Designing a minibinder against a GIY-YIG nuclease family protein

The target is a GIY-YIG nuclease family protein from Myxococcota.

Target sequence: MQDARLAIPADNVMPQFTRWYRWADRREIPDGVSTDRVLAYGGVYLLAHFPRDLPAGPADHRAPAVFYVGEGSRLGRRWDQFARSGFRGLPGHSGGHTYRAWTAGAPGLRETLCVAALPIWFADEGDTDAPLSRARRFRLYLEQRILWDLVANPRGRGATLLNRK

Starting binder sequence: MTKEELDKKLDKLHDDFASYASKKFNEMQDKIEENPDNPDELPEAIQEAYEEMQKFFEDYLKKFNKAWKAYLKKYDKQ

Predicted starting complex, target first:
Amino acid sequence: MQDARLAIPADNVMPQFTRWYRWADRREIPDGVSTDRVLAYGGVYLLAHFPRDLPAGPADHRAPAVFYVGEGSRLGRRWDQFARSGFRGLPGHSGGHTYRAWTAGAPGLRETLCVAALPIWFADEGDTDAPLSRARRFRLYLEQRILWDLVANPRGRGATLLNRK
Amino acid sequence: MTKEELDKKLDKLHDDFASYASKKFNEMQDKIEENPDNPDELPEAIQEAYEEMQKFFEDYLKKFNKAWKAYLKKYDKQ
Repeated sequence: MQDARLAIPADNVMPQFTRWYRWADRREIPDGVSTDRVLAYGGVYLLAHFPRDLPAGPADHRAPAVFYVGEGSRLGRRWDQFARSGFRGLPGHSGGHTYRAWTAGAPGLRETLCVAALPIWFADEGDTDAPLSRARRFRLYLEQRILWDLVANPRGRGATLLNRK
Repeated sequence: MTKEELDKKLDKLHDDFASYASKKFNEMQDKIEENPDNPDELPEAIQEAYEEMQKFFEDYLKKFNKAWKAYLKKYDKQ
């Protein structure tokens, strides 16, 4: 994972994922370097279910429990879209619709949802929705890199992965 | 190189990356779903695809960083 953080100069690219947080606490996840929360940034995120204790330390993107890798130009907005689709069936997030269908037989599982974040922000560009921004291109690269690490790592082969083919 | 020329170059790198990486990911997922029962061994074909993709990711990142560093060097002064 540290190799993927790269020689690209970026003031706010975190060196590793945050630890795991309960989904209910997602708005309070600190960025670890400023007074902001990760929800204010663009970035990459991981979803998993942990019914009891959360794993210690920074989230391991290769863990078998990871079932979804996502990205967005503003994580808080992306997570709200996920919740609307995944819990309520409303439009906004295709991964959320897949999650809702996947968990339909076990709705109590949704209460164990956890998230970890990797905020990505470049000082010379800021967080932007521009389709051609450096930050967007880098988020999409990292999303794909992480997905490949998940499916090729033996621990990832035992995990369900909801990302669309 | 102008900012517009850089943006166009990075768009092409990204489009080539996204197209190829997504295609290969779907192919690998299909193979894994056909052979779910061996968690301690990575099938040789999947291992080869993963190694090929690691080289592809490294090449993409190298090109991305080189283009971006060249752009910053030209315009980064404050």

All structures and binding effects here are model predictions, and experiments might show something different.

With the starting binder as the reference, what does Ser22Ile do in its first helix? The mutant scores about level with the reference, which stays in place. Ser22 only grazes the target's Gln144, whereas the larger isoleucine rests against the target's Lys165. Elsewhere, the binder's Asp11 loses contact with target Leu132, and its Gln54 loses a hydrogen bond to target Arg145. These small changes may simply offset one another.

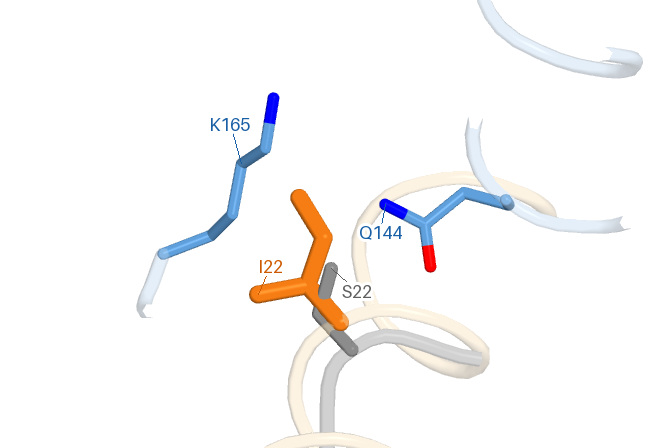
Ser22Ile is shown with target residues Gln144 and Lys165, the old side chain in gray, the new one in orange and the target's residues in blue. Each close-up shows one of several predicted models, with close polar atoms joined by dashes; the text goes by what most predictions agree on, which may be fewer bonds.

How do Asn26Arg, Met28Gly and Ile32Leu fare together in the first helix? They bring a predicted loss and are dropped. In the reference, Asn26 touches the target's Lys165, Met28 lies against its Trp148 and Val151, and Ile32 just reaches Val151. The model cannot place the mutant reliably, so its contacts are unknown. Glycine removes a hydrophobic side chain and tends to weaken helices, while arginine puts positive charge near a lysine. Either could matter, but the substitutions cannot be judged separately.

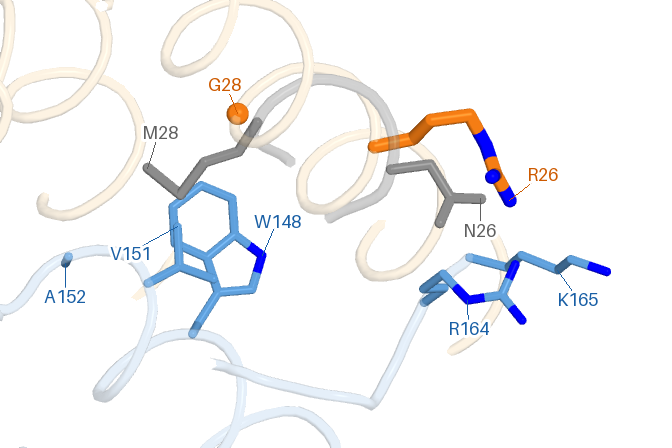
Asn26Arg and Met28Gly are shown with target residues Trp148, Val151, Ala152, Arg164 and Lys165.

What about Lys24Ile, in the same helix? This substitution is computed to be unfavorable, and the reference is unchanged. Lys24 leans on the target's Trp148, and the mutant has no dependable docked structure. A lysine can lay its flexible carbon chain along an aromatic ring while keeping its charge in water. Isoleucine, though more hydrophobic, is shorter and branches next to the backbone, so it may be unable to do the same.

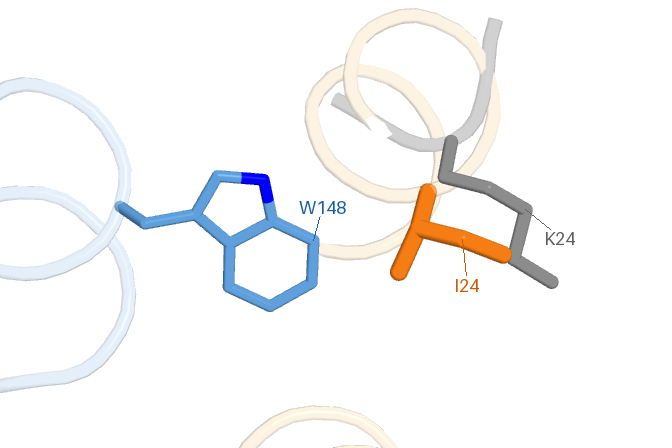
Lys24Ile is shown with target residue Trp148.

What follows from combining Phe17Ser in the first helix with Phe57Thr and Asn65Val in the second? The mutant scores below the reference and is set aside, its binding mode uncertain. Phe17 normally meets the target's Tyr141 and Gln144, while Phe57 spans those residues along with Arg145 and Trp148. Asn65 has no consistent partner. Exchanging two large rings for small polar groups probably leaves this surface poorly covered, although the individual effects are unresolved.

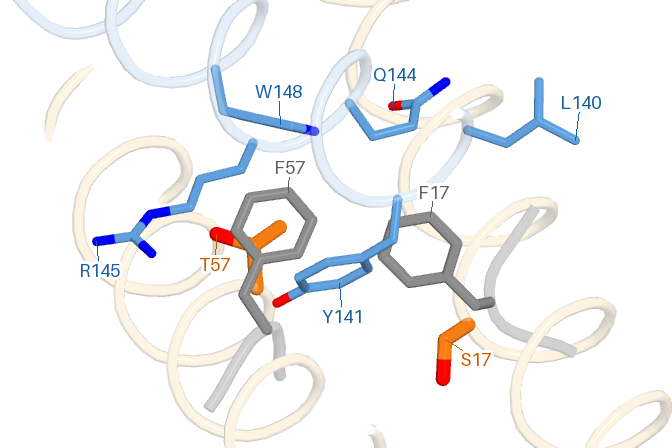
Phe57Thr and Phe17Ser are shown with target residues Leu140, Tyr141, Gln144, Arg145 and Trp148.

How does the binder respond to Ala21Val? The result is a predicted loss, so alanine stays. Its methyl group, on the first helix, sits against the target's Gln144, and with valine the model finds no convincing placement. The two helices may approach too closely here for anything larger than alanine.

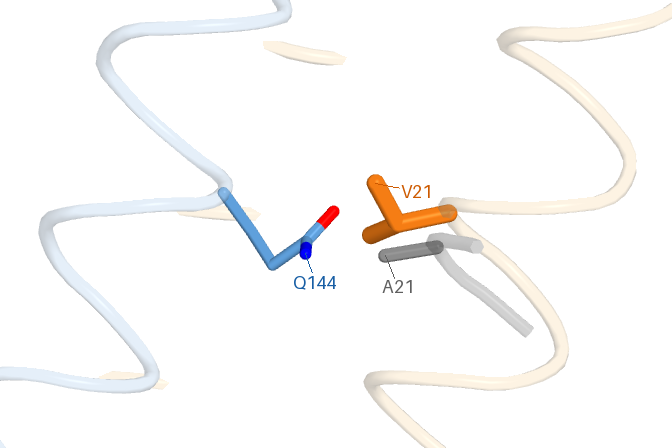
Ala21Val is shown with target residue Gln144.

What happens with Glu33Met in the first helix, Leu42Phe in the connecting loop and Leu61Tyr in the second helix? The computed effect is roughly neutral, and none is carried forward. Neither residue at position 33 engages the target consistently. Phe42 keeps leucine's contact with target Ala152 and adds Pro154. Tyr61 retains the target's Phe138 and Tyr141 and also reaches Ala7, hydrogen bonding to its backbone.

The binder's Phe25 gains target Lys165 as well, but Met28 loses target Val151, and Gln54 loses its hydrogen bond to target Arg145. The larger rings appear to fit, without a net advantage for this combination.

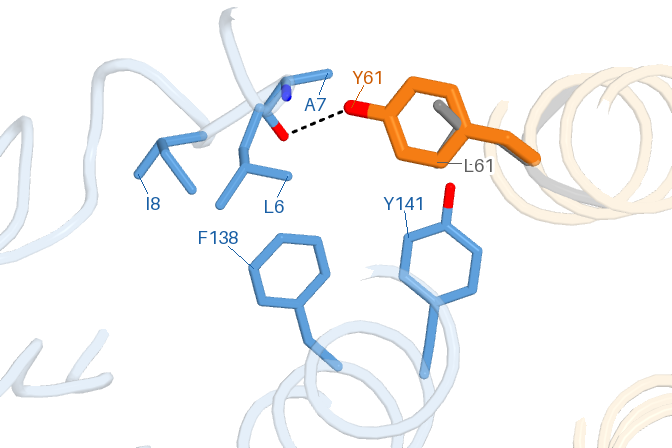
Leu61Tyr is shown with target residues Leu6, Ala7, Ile8, Phe138 and Tyr141.

What is the effect of Phe25Arg, in the first helix? It yields a predicted gain, and this mutant becomes the reference. Phe25 lies against the target's Leu147, Trp148, Val151 and Leu161. Arginine gives up Leu161 but keeps the others and adds a hydrogen bond to target Gln144. Its long carbon chain seems to serve the hydrophobic patch while its tip finds a polar partner. The gain comes despite losses elsewhere: binder Lys24 leaves target Trp148, Leu42 leaves target Ala152, and Tyr50 no longer hydrogen bonds to target Asp149.

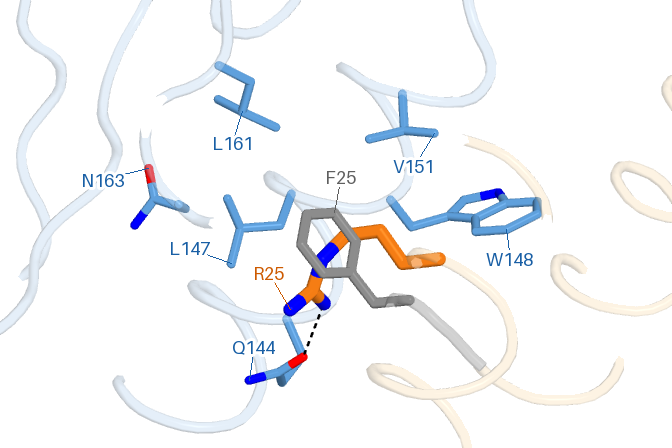
Phe25Arg is shown with target residues Gln144, Leu147, Trp148, Val151, Leu161 and Asn163.

And if the same position changes again, with Arg25Asp? This is computed to be strongly unfavorable, and arginine is retained. The mutant cannot be docked with any certainty. Aspartate is probably too short to cover the target's Leu147, Trp148 and Val151, as both phenylalanine and arginine do, and it would bring a negative charge close to that hydrophobic patch. Nor can it copy arginine's role as a hydrogen bond donor to target Gln144.

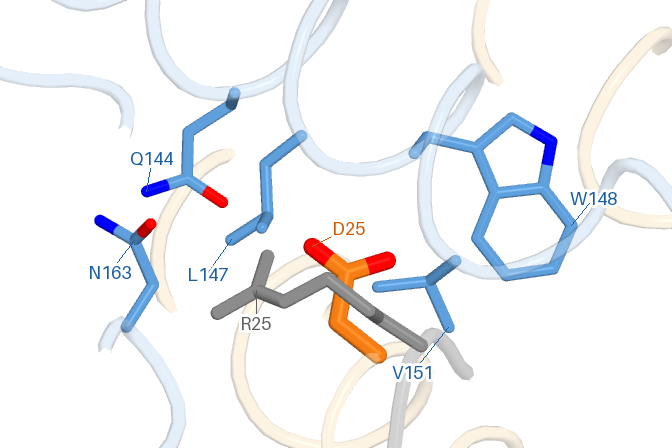
Arg25Asp is shown with target residues Gln144, Leu147, Trp148, Val151 and Asn163.

Where does Phe57Val, in the second helix, leave the design? It falls far below the reference and is discarded. The phenylalanine ring reaches across the target's Tyr141, Gln144, Arg145 and Trp148, and without it the predicted complex is unreliable. Valine is hydrophobic too, which suggests that the ring's size and flat shape matter. The earlier mutant carrying threonine here is consistent with that reading.

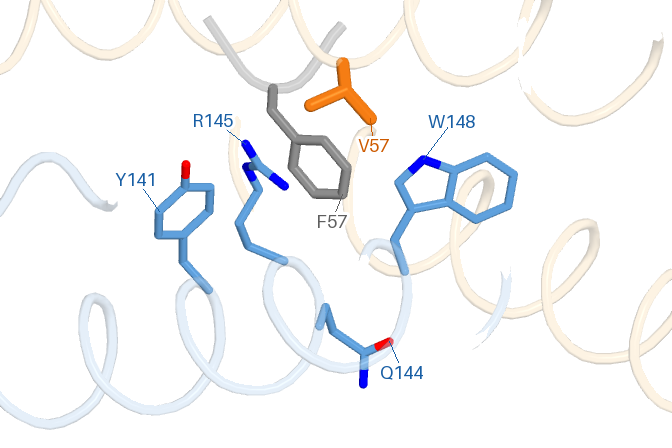
Phe57Val is shown with target residues Tyr141, Gln144, Arg145 and Trp148.

What comes of Leu10Ile, near the start of the first helix? The model predicts a large loss, so leucine remains. Leu10 nestles against the target's Arg137, with a backbone hydrogen bond between them, while the mutant has no trustworthy placement. Isoleucine has the same atoms but branches closer to the backbone, which could disturb the local fit or the helix. The contacts alone do not explain so large an effect.

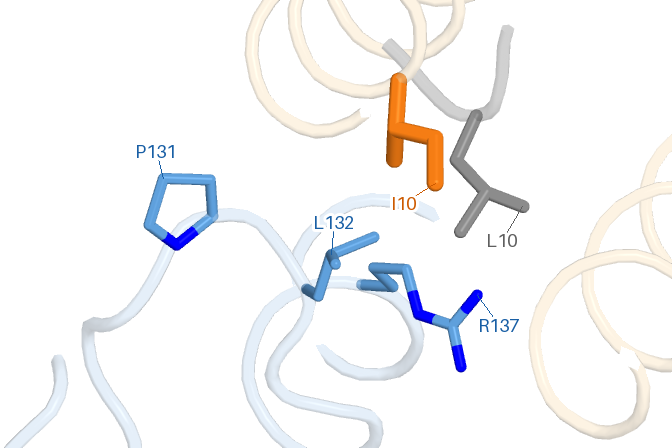
Leu10Ile is shown with target residues Pro131, Leu132 and Arg137.

How does Tyr60Phe, in the second helix, compare? It scores above the reference and replaces it, joining Arg25. Both rings rest on the target's Tyr141, and the binder's His14 shifts from target Leu140 to Arg137. The tyrosine hydroxyl has no hydrogen bond to the target, so removing it may spare the cost of partly burying a polar group while preserving the aromatic contact.

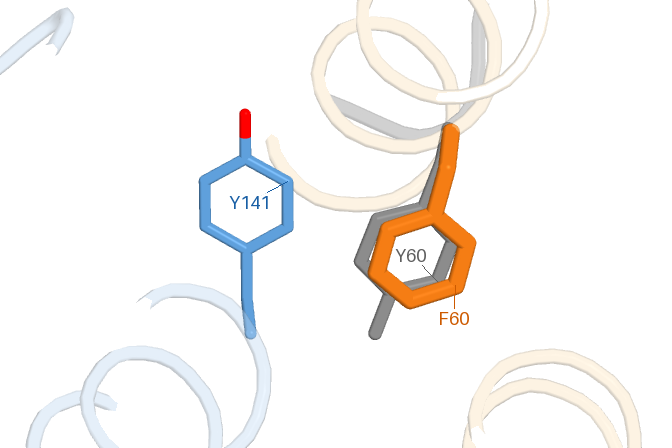
Tyr60Phe is shown with target residue Tyr141.

What does Ala21Ser do in this background? It is computed to be highly unfavorable and is not kept. Alanine now only brushes the target's Gln144, whereas serine presses against it and hydrogen bonds to both Gln144 and Trp148, with a backbone bond to Trp148 as well. Binder His14 and Lys24 regain target Leu140 and Trp148, respectively, and Arg25 bonds to the backbone of target Asn163.

These added contacts do not account for the outcome. Together with the valine result, it suggests that this spot suits a small nonpolar side chain, and that new hydrogen bonds may not repay the cost of taking a hydroxyl out of water.

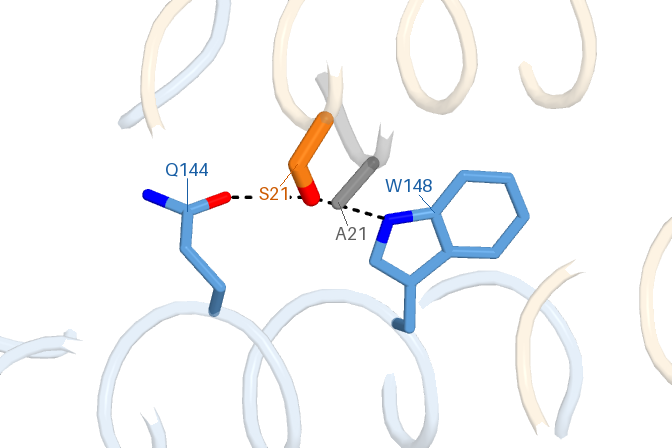
Ala21Ser is shown with target residues Gln144 and Trp148.

What about Gln54Val, in the second helix? A loss is predicted, and glutamine stays. Both side chains make only glancing contact with the target's Arg145, so the contacts offer little explanation. Valine is less suited to helices, and glutamine may be a better neighbor for the charged target residues Arg145 and Asp149, with which it hydrogen bonds in the starting design.

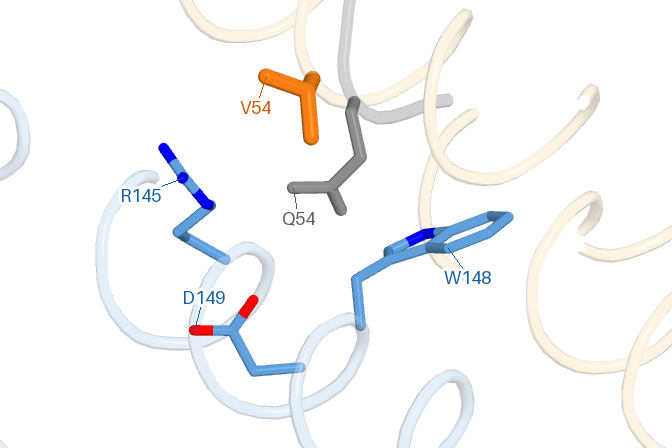
Gln54Val is shown with target residues Arg145, Trp148 and Asp149.

What results from His14Thr and Phe17Met in the first helix, together with Ala67Ile in the second? The combination is computed to be favorable and becomes the reference. Thr14 keeps histidine's contact with target Arg137 and adds Leu140. Met17 meets the target's Tyr141 and Gln144, as phenylalanine did, while position 67 has no lasting target contact before or after.

The binder also shifts on the target. Its Asp15 forms a salt bridge with target Arg136, Ala21 makes a backbone hydrogen bond to target Trp148, and Asn26 reaches target Arg164. Meanwhile, binder Met28 and Phe64 lose target Trp148 and Arg134, respectively. A smaller residue at 14 and a more flexible one at 17 may let the helix settle differently, but no single substitution can be credited.

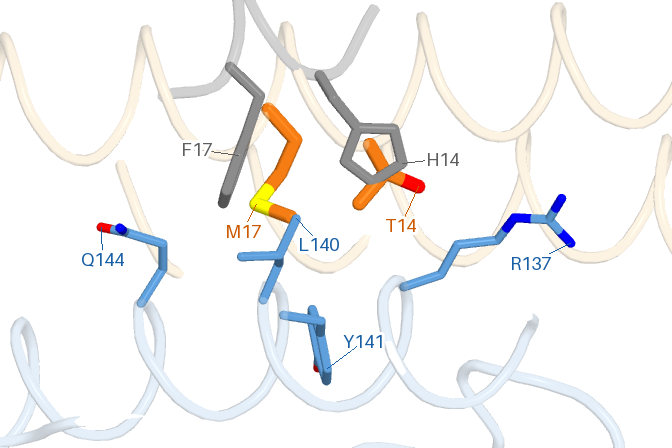
Phe17Met and His14Thr are shown with target residues Arg137, Leu140, Tyr141 and Gln144.

How does Asp40Glu, in the binder's loop, turn out? The predicted effect is essentially nil, and the reference stands. Neither acid holds a regular contact with the target, so lengthening the side chain plausibly matters little. Elsewhere, binder Lys3 gains a salt bridge with target Asp127, and Asn26 a hydrogen bond to the backbone of target Lys165, without evident benefit.

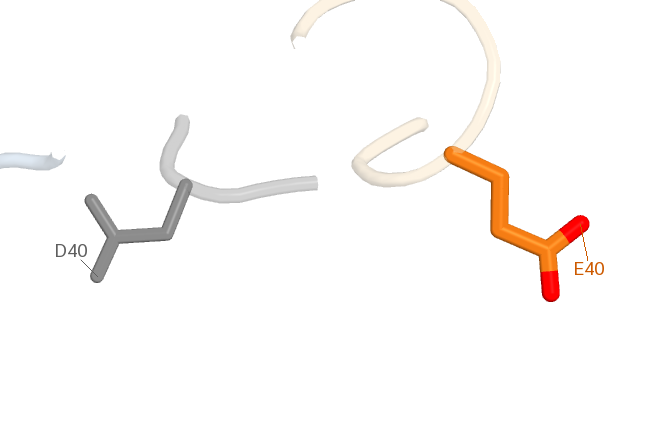
Asp40Glu is shown with the old binder laid onto the new pose, and no target residue is close enough to be drawn.

The best design overall carries His14Thr, Phe17Met, Phe25Arg, Tyr60Phe and Ala67Ile. It scores far above the starting binder, and its interface is modelled with confidence.

Final binder sequence: MTKEELDKKLDKLTDDMASYASKKRNEMQDKIEENPDNPDELPEAIQEAYEEMQKFFEDFLKKFNKIWKAYLKKYDKQ

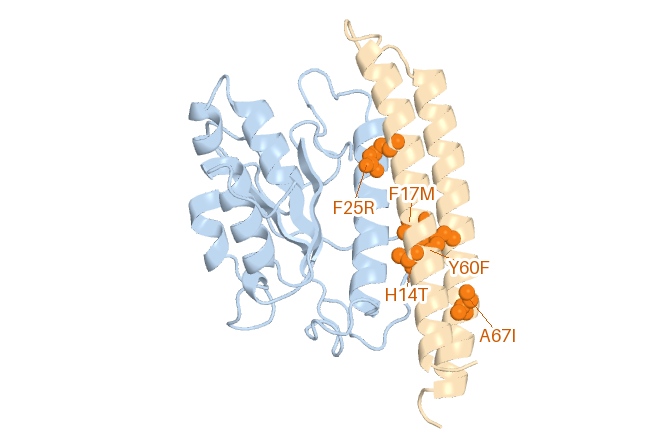
The whole final complex is shown with the target in pale blue, the binder in pale orange and the side chains that differ from the start as orange spheres.

For this target, the predictions favor a binder that covers the helical face running from Arg137 through Tyr141 and Gln144 to Trp148 and Val151. On the binder, that calls for a broad ring at 57, phenylalanine over tyrosine at 60, leucine at 10 and alanine at 21. Position 25 does best with arginine, which combines a long nonpolar stem with a hydrogen bonding tip. Lysine at 24 and glutamine at 54 are preferred to the branched replacements tried, and Thr14 and Met17 are supported as a set with Ile67.

In the final model, the binder's Tyr50 and Met53 help cover target Trp148. Its acidic residues meet the target's arginines at either end of the interface: Asp7 and Asp11 pair with Arg137, Asp15 with Arg136, and Asp30 and Glu33 with Arg164, though these pairings are not tested individually. The predictions argue most strongly against shrinking Phe57, putting a short acid at 25, adding a hydroxyl at 21 or moving the branch point of Leu10.